How can an antibody grip a surface that mixes acidic and basic side chains with small nonpolar patches? This largely helical site on an ANR family transcriptional regulator from Moraxella poses that problem, since burying a polar group usually costs energy unless it finds a partner.

Target sequence: MNNITTLLELEQARQELLHAELPADIKASQAEKLGDYRTAKRLWETVAKSAEKDSLTQKYAQIRHNFCQSAVMHNYKRPELKNLEANHVKA

Starting antibody Fv: VH: EVQLVQSGAEVKKPGESLNISCKASGYSFTDDFIAWVRQLPGKGLEWMGIIYPDTSDTRYSPSFQGQVTISADKSISTAYLQWRSLKASDSAVYYCARRGIELPRYDLWGRGTLVTVSS VL: QSVLTQPPSVSGAPGQRVTISCAGSSSNIGGGTYVYWYQQLPGTAPKLLIYGNNKRPSGVPDRFSGSKSGTSASLAITGLQAEDEADYYCQSRDRSGGAYTVFGTGTKVTVL

Predicted complex (target, then binder):
């Protein structure tokens, strides 16, 4: 089963991604898909810093960084993950 | 200055416990991983395990699982390597090293902590 | 193979070129992971020498170069100098253990 069905599975997937050896842009994109916007924000920052100034890569990374920063700031939850996050309302 | 400062050399007896430390300075401790690496006398580098201080997620080499405990205290930017019961075969130099979040490169190393376990 | 195999030693005269092999397997170098190299001068901690197969950090002389092919990697030192006398380790991720790191067995470089 490729679907994540519990908060525990979601957290495990986030941790496995964190340890994976992937280029920063791919890892950042995958972190966004798991709703791990703090990790994604830091990785997009890495992509933007290493990209050629004013390149399309740098511009894209800056846009994704800004989205992730906003997502962290506003506690945004992806619709497909929202029920898992809601089931863990109080830790 | 960006550095990892390790606690000083230790002389212990078999069966004693030990906790050695690795204090980070000059960078944000929670941004990257801290790994521990053993070097037995005259031998190569052995990866022991790693911790991500932000979440305390900890992973061990199979050879060291159950033999040591890796932990971190992010309020003082310090990682730890702990033994419950030392063996003579634990005599070695122990390094801490910073591993990048993206790729497993170790770009910052402590000077090492010499541990001598003798009966 | 959960270890990266290196020759125990290599030697060369000043000015010569030496190479250090690093033989891995499909679970590490052969699985598309990057290779990293470390220099350990006598009595000191390791220092990152090469990252991402062939890139040098700031401050590492261009006489050090790395390459990767198949399940193996190589470090070359050209214009060998006395200060290059050290132990050299390759490193990669081992996919059999997820996030695990594997170091090579180490190579002592002796300058004649």
């Amino acid at each position: 089963m490729n679907n994540i069905t519990t908060l525990l599975e979601l957290e495990q997937a986030r941790q496995e991604l964190l340890h994976a050896e992937l280029p920063a842009d791919i890892k950042a994109s995958q972190a966004e898909k798991l709703g791990d916007y703090r990790t994604a924000k830091r990785l997009w920052e890495t992509v933007a810093k290493s990209a050629e100034k004013d390149s399309l890569t740098q511009k894209y990374a800056q846009i994704r960084h800004n989205f992730c920063q906003s997502a962290v700031m506003h506690n945004y939850k992806r619709p497909e993950l929202k029920n898992l996050e809601a089931n863990h309302v109080k830790a | 200055e960006v550095q990892l400062v390790q606690s000083g050399a230790e002389v212990k007896k078999p069966g004693e416990s030990l906790n050695i430390s690795c204090k980070a300075s000059g960078y944000s401790f929670t941004d990257d991983f801290i790994a521990w690496v053993r070097q037995l006398p005259g031998k190569g580098l052995e990866w022991m395990g790693i911790i991500y201080p932000d979440t305390s997620d900890t992973r061990y080499s199979p050879s060291f699982q159950g033999q040591v405990t890796i932990s971190a205290d992010k309020s003082i930017s310090t990682a730890y390597l702990q033994w419950r019961s030392l063996k003579a075969s634990d005599s070695a130099v122990y390094y801490c090293a910073r591993r990048g979040i993206e790729l497993p490169r170790y770009d910052l190393w402590g000077r090492g902590t010499l541990v001598t376990v003798s009966s | 193979q959960s270890v990266l195999t290196q020759p125990p030693s290599v030697s060369g005269a000043p000015g010569q070129r030496v190479t250090i092999s690093c033989a891995g397997s499909s679970s590490n170098i052969g699985g598309g992971t990057y290779v990293y190299w470390y220099q350990q001068l006598p009595g000191t901690a390791p220092k990152l020498l090469i990252y991402g197969n062939n890139k040098r950090p700031s401050g590492v002389p261009d006489r050090f170069s790395g390459s990767k092919s198949g399940t193996s990697a190589s470090l070359a030192i050209t214009g060998l100098q006395a200060e290059d006398e050290a132990d050299y380790y390759c490193q990669s991720r081992d996919r059999s253990g997820g996030a695990y790191t594997v170091f090579g067995t180490g190579t002592k470089v002796t300058v004649l």

Residues labelled heavy or light belong to the antibody, numbered sequentially along each chain; all others belong to the target. Every structure here, and every gain, loss or tie, is a computational estimate rather than a measurement.

Do heavy P104H and light R93M together affect binding?

Result: They seem to; predicted binding improves greatly. Heavy Pro104 simply rests against Glu21. Histidine keeps that contact and adds hydrogen bonds, one to the His19 backbone and one from its own backbone to Glu21. Proline, lacking an amide hydrogen, cannot be a backbone donor. Light Met93 only grazes Glu21, as arginine does, while heavy Glu102 gains a backbone-to-backbone bond with Leu22. The new bonds plausibly explain the gain, though neither substitution is tested alone. Both are carried forward.

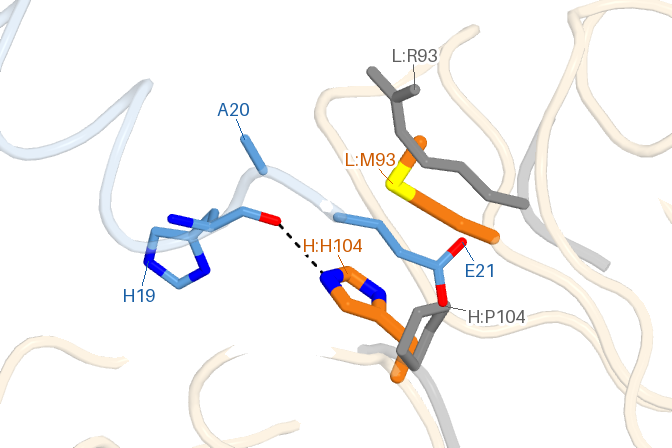
Heavy P104H and light R93M near His19, Ala20 and Glu21, with old side chains gray, new ones orange and target residues blue. Each close-up shows one of several predicted models, with close polar atoms joined by dashes; some don't hold up in repeat predictions, and the text doesn't count them.

Is the light Y34F variant predicted to bind more strongly?

Result: No, it appears far weaker than the best design so far, with no reliable pose. Light Tyr34 lies against Glu21 and hydrogen-bonds to it through its backbone. Phenylalanine removes only the hydroxyl, so these contacts do not explain the loss.

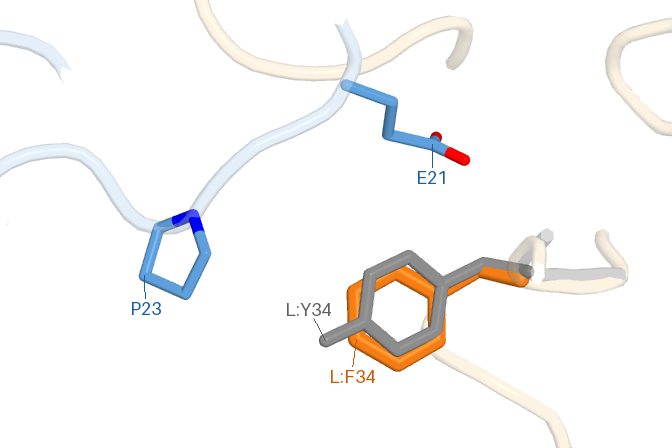
Light Y34F, overlaid on the earlier pose, near Glu21 and Pro23.

Does heavy F33V with heavy I101L bind better or worse?

Result: Much worse, by prediction, and the complex cannot be modelled with confidence. Heavy Phe33 covers Leu18 and His19, while heavy Ile101 fits against Arg42 and Leu43. Valine may be too short, or leucine may branch in the wrong place.

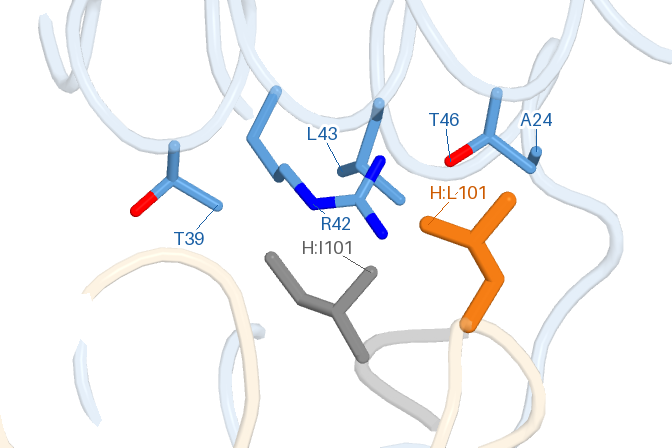
Heavy I101L, overlaid on the earlier pose, near Thr39, Arg42 and Leu43.

Should heavy E102V with heavy L103F be avoided?

Result: Yes, predicted binding drops steeply and the pose becomes uncertain. Heavy Glu102 hydrogen-bonds to the Ala24 backbone, which a valine side chain cannot do. Phenylalanine also adds bulk where heavy Leu103 meets Glu21. Either could be responsible.

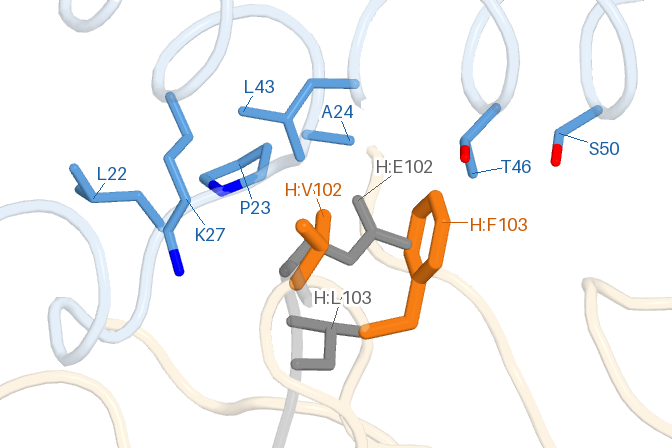
Heavy E102V and L103F near Leu22, Pro23, Ala24 and Lys27.

Do heavy R99M and light Y36S change binding?

Result: Apparently so; computed binding weakens greatly, leaving no dependable pose. Methionine removes the positive charge of heavy Arg99 near Lys27, which might relieve repulsion. However, serine is probably too short to keep the hydrogen bond from light Tyr36 to Glu21.

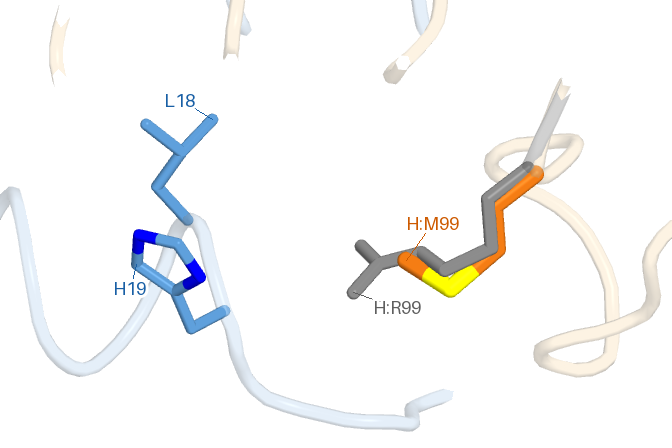
Heavy R99M, overlaid on the earlier pose, near Leu18 and His19.

Is heavy D31F with light G97S predicted to bind more tightly?

Result: No, it appears far weaker and has no convincing pose. Heavy Asp31 forms a salt bridge and a backbone hydrogen bond with Arg42, and phenylalanine cannot supply the charge. Light Gly97 has no lasting target contact, although replacing it could alter its loop.

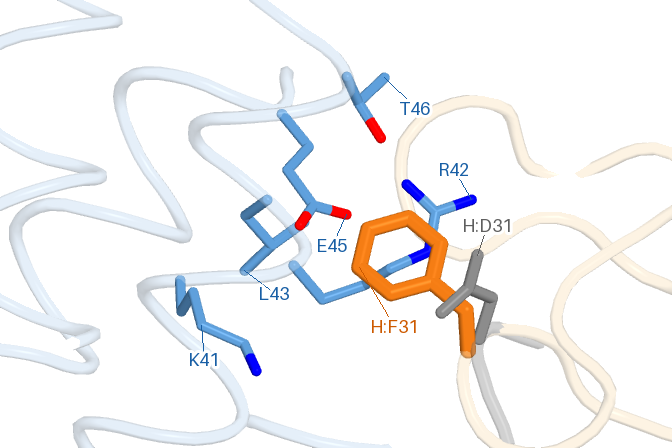
Heavy D31F, overlaid on the earlier pose, near Arg42 and Glu45.

Would heavy D57Y with heavy I101V bind better or worse?

Result: Far worse in the model, with no trustworthy placement. Tyrosine puts a large ring where heavy Asp57 hydrogen-bonds to His19, and valine shortens the side chain facing Arg42 and Leu43. Crowding or lost packing could each contribute.

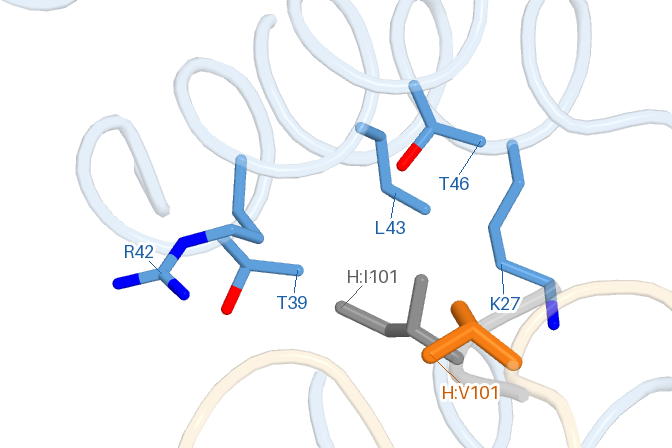
Heavy I101V near Lys27, Arg42 and Leu43.

Is heavy Y52F with heavy I101Q a pairing to avoid?

Result: Yes, expected binding falls sharply, and the pose is unresolved. Phenylalanine retains the ring that heavy Tyr52 lays on Leu18. Glutamine brings a polar amide to the nonpolar contact with Leu43, making it the likelier cause, though this is not isolated.

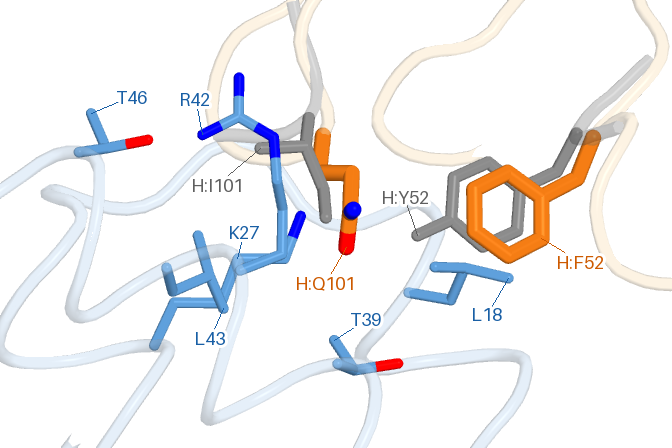
Heavy I101Q and Y52F, overlaid on the earlier pose, near Leu18, Arg42 and Leu43.

Does heavy D31P affect binding?

Result: It seems to; predicted binding weakens greatly, without a credible pose. Proline removes the charge that pairs with Arg42 and constrains a backbone that also bonds to it. This suggests that heavy Asp31 is valuable despite the like charge of nearby Glu45.

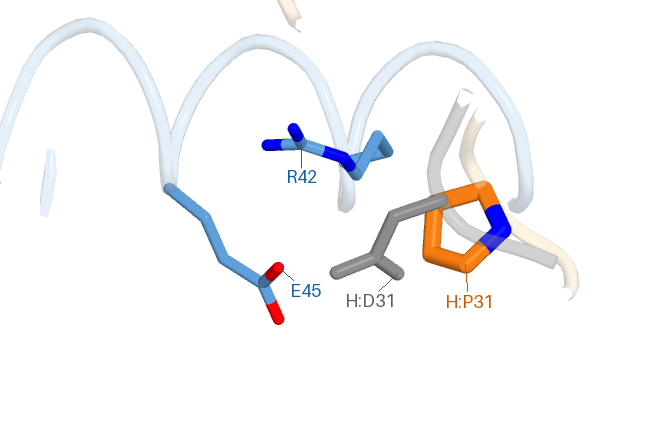
Heavy D31P, overlaid on the earlier pose, near Arg42 and Glu45.

Is the light Y100R variant predicted to bind more strongly?

Result: Yes, it appears stronger. Neither side chain holds a target contact, so the effect is probably indirect. Heavy Arg99 gains a hydrogen bond to the His19 backbone, light Met93 reaches Ala20, and the backbone of light Ala99 bonds to Glu16. The loop may settle differently, or positive charge may suit this glutamate-bearing stretch. The substitution is kept.

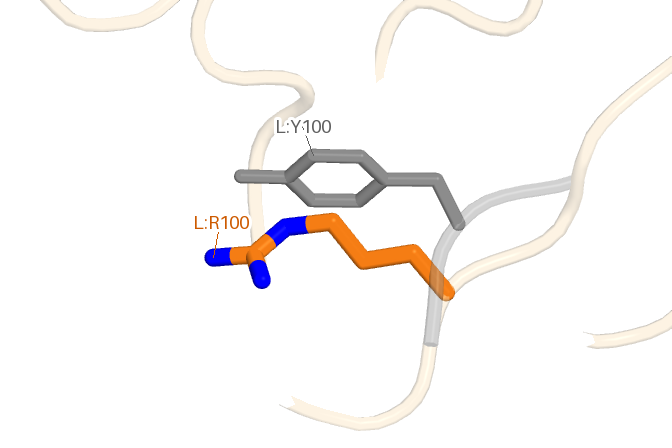
Light Y100R, with no target residue close enough to draw.

Does heavy D57G with light Y34V bind better or worse?

Result: Worse; predicted binding drops below the new best. Glycine gives up the Leu18 contact and His19 hydrogen bond of heavy Asp57. Light Val34 still touches Glu21 but loses the backbone bond, and heavy Arg99 lets go of His19. Fewer polar links plausibly account for the decline.

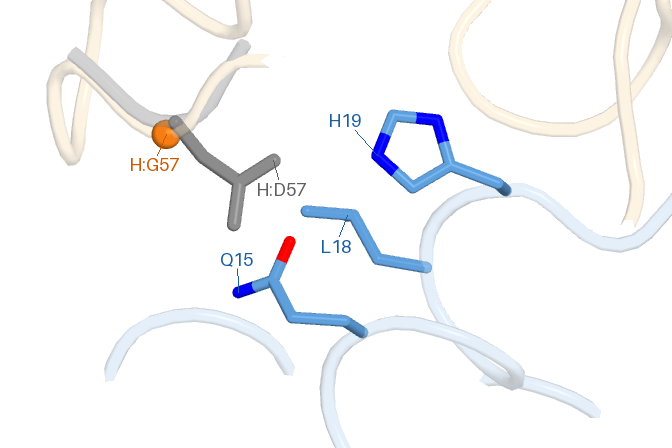
Heavy D57G near Gln15, Leu18 and His19.

Should light G98D be avoided?

Result: Yes, computed binding drops. Light Gly98 merely brushes Glu16, whereas aspartate sets a second negative charge beside it. Repulsion probably explains why light Ala99 loses its bond to Glu16. The bond from heavy Arg99 to His19 also disappears.

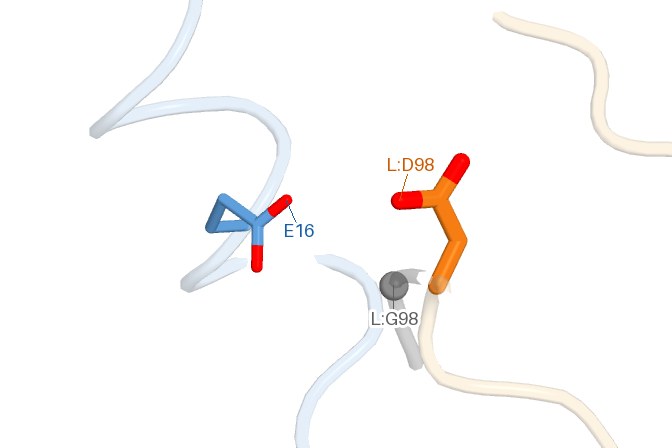
Light G98D near Glu16.

Do light G98P and light A99Y alter binding?

Result: They appear to; modelled binding weakens. Light Pro98 moves out of contact, and light Tyr99 covers His19 and Ala20 but forfeits the backbone bond to Glu16. Heavy Arg99 again loses His19. Added packing apparently fails to repay the lost hydrogen bonds.

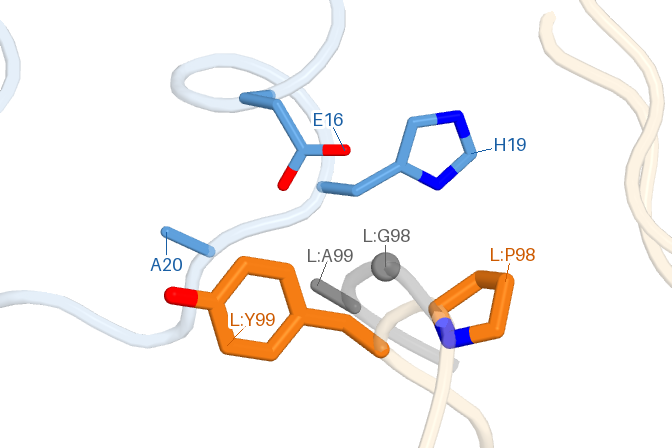
Light A99Y and G98P near Glu16, His19 and Ala20.

Is heavy I101Y with light A99H predicted to bind more strongly?

Result: No, it appears much weaker, despite new contacts. Heavy Tyr101 reaches Leu18 and hydrogen-bonds to Thr39, while light His99 bonds to Glu16. But heavy position 101 loses its backbone bond to Lys27, heavy Asp31 its salt bridge to Arg42, and heavy Glu102 its bond to Ala24. The larger rings may displace these established interactions.

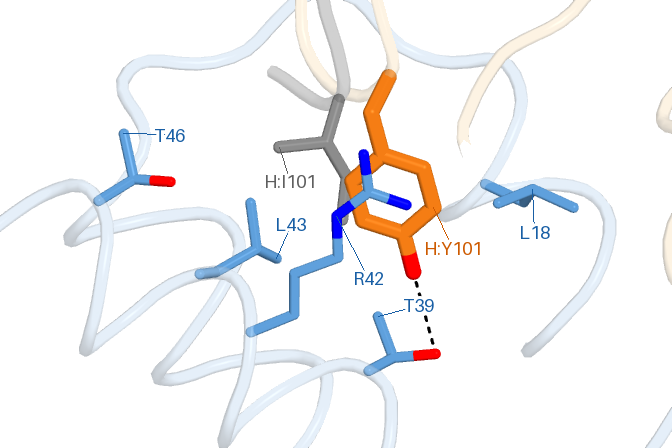
Heavy I101Y near Leu18, Thr39, Arg42 and Leu43.

Would heavy D57N with heavy L103H bind better or worse?

Result: Better; predicted binding improves. Heavy Asn57 preserves the Leu18 contact and His19 hydrogen bond without a charge, perhaps making it cheaper to bury. Heavy His103 only skims Glu21, where leucine makes fuller contact. Heavy Arg99 and heavy Glu102 each lose a hydrogen bond, so the contacts do not explain the gain. Both substitutions are carried forward.

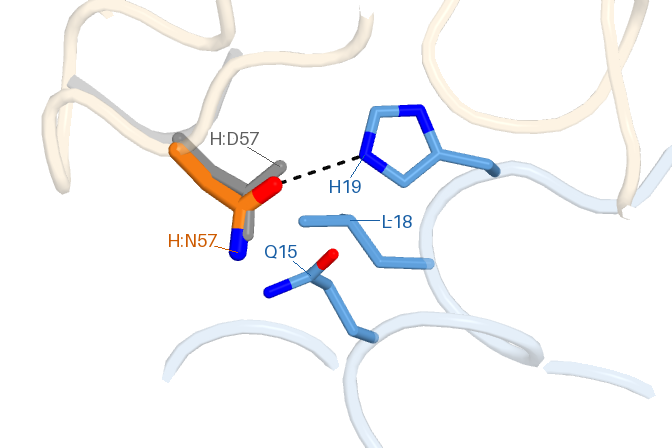
Heavy D57N near Gln15, Leu18 and His19.

Should heavy E102D be avoided?

Result: Not necessarily; it is predicted to be about neutral. The shorter acid keeps both the backbone bond with Leu22 and the contact with Ala24, so length seems to matter little here. The best design so far retains glutamate.

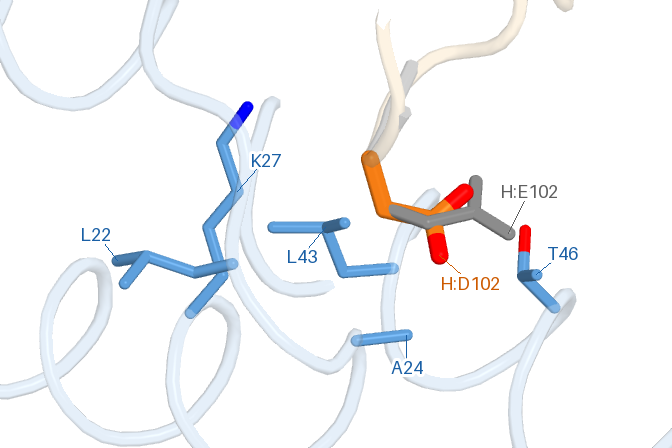
Heavy E102D near Leu22, Ala24 and Lys27.

Do heavy H103L and light Y34F affect binding?

Result: They seem to; predicted binding weakens. Leucine restores packing against Glu21, and light Phe34 keeps both of tyrosine's interactions with it, so the contacts offer no explanation. Since light Y34F also fares poorly alone, the decline cannot be assigned to losing heavy His103.

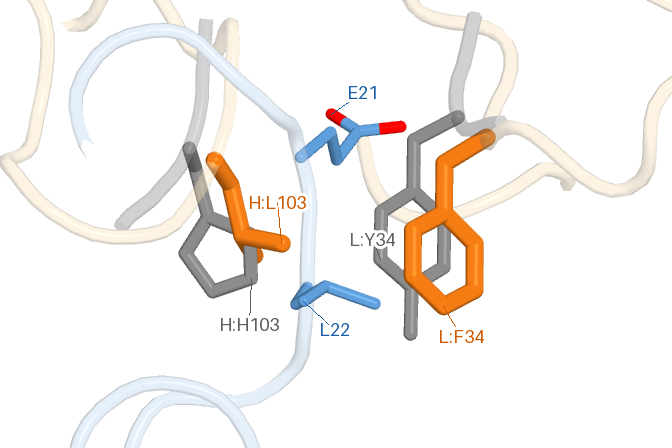
Light Y34F and heavy H103L near Glu21 and Leu22.

The best design overall carries heavy D57N, L103H and P104H with light R93M and Y100R. It has a confidently modelled interface and is predicted to bind far better than the starting antibody.

Final sequence: VH: EVQLVQSGAEVKKPGESLNISCKASGYSFTDDFIAWVRQLPGKGLEWMGIIYPDTSNTRYSPSFQGQVTISADKSISTAYLQWRSLKASDSAVYYCARRGIEHHRYDLWGRGTLVTVSS VL: QSVLTQPPSVSGAPGQRVTISCAGSSSNIGGGTYVYWYQQLPGTAPKLLIYGNNKRPSGVPDRFSGSKSGTSASLAITGLQAEDEADYYCQSMDRSGGARTVFGTGTKVTVL

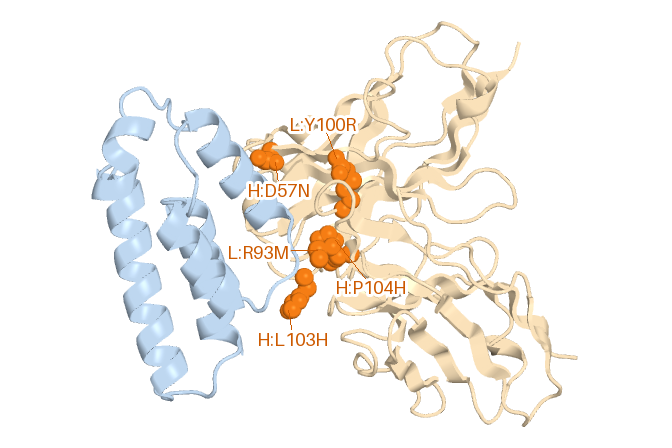
The final complex, with the target pale blue, the antibody pale orange and the changed side chains as orange spheres.

The predictions favor surrounding Glu21 with heavy His104, light Tyr34, light Tyr36 and light Met93, combining hydrogen bonds with packing. The basic patch is met by acids, with heavy Asp31 and Asp32 at Arg42 and heavy Asp54 at Arg38. Leu18 takes the rings of heavy Phe33 and Tyr52, while heavy Asn57 offers His19 a compact polar partner. Heavy Ile101 fits against Arg42 and Leu43, and either acid serves at heavy position 102.

Near Glu16, which pairs with heavy Arg59, the models prefer small light Gly98 and Ala99, followed by light Arg100. They disfavor an added acid there, loss of heavy Asp31, and replacement of light Tyr34. Every design replacing heavy Ile101 also fares poorly, though always alongside another substitution. Above all, they discourage bulk that buys new contacts at the cost of existing salt bridges and backbone hydrogen bonds.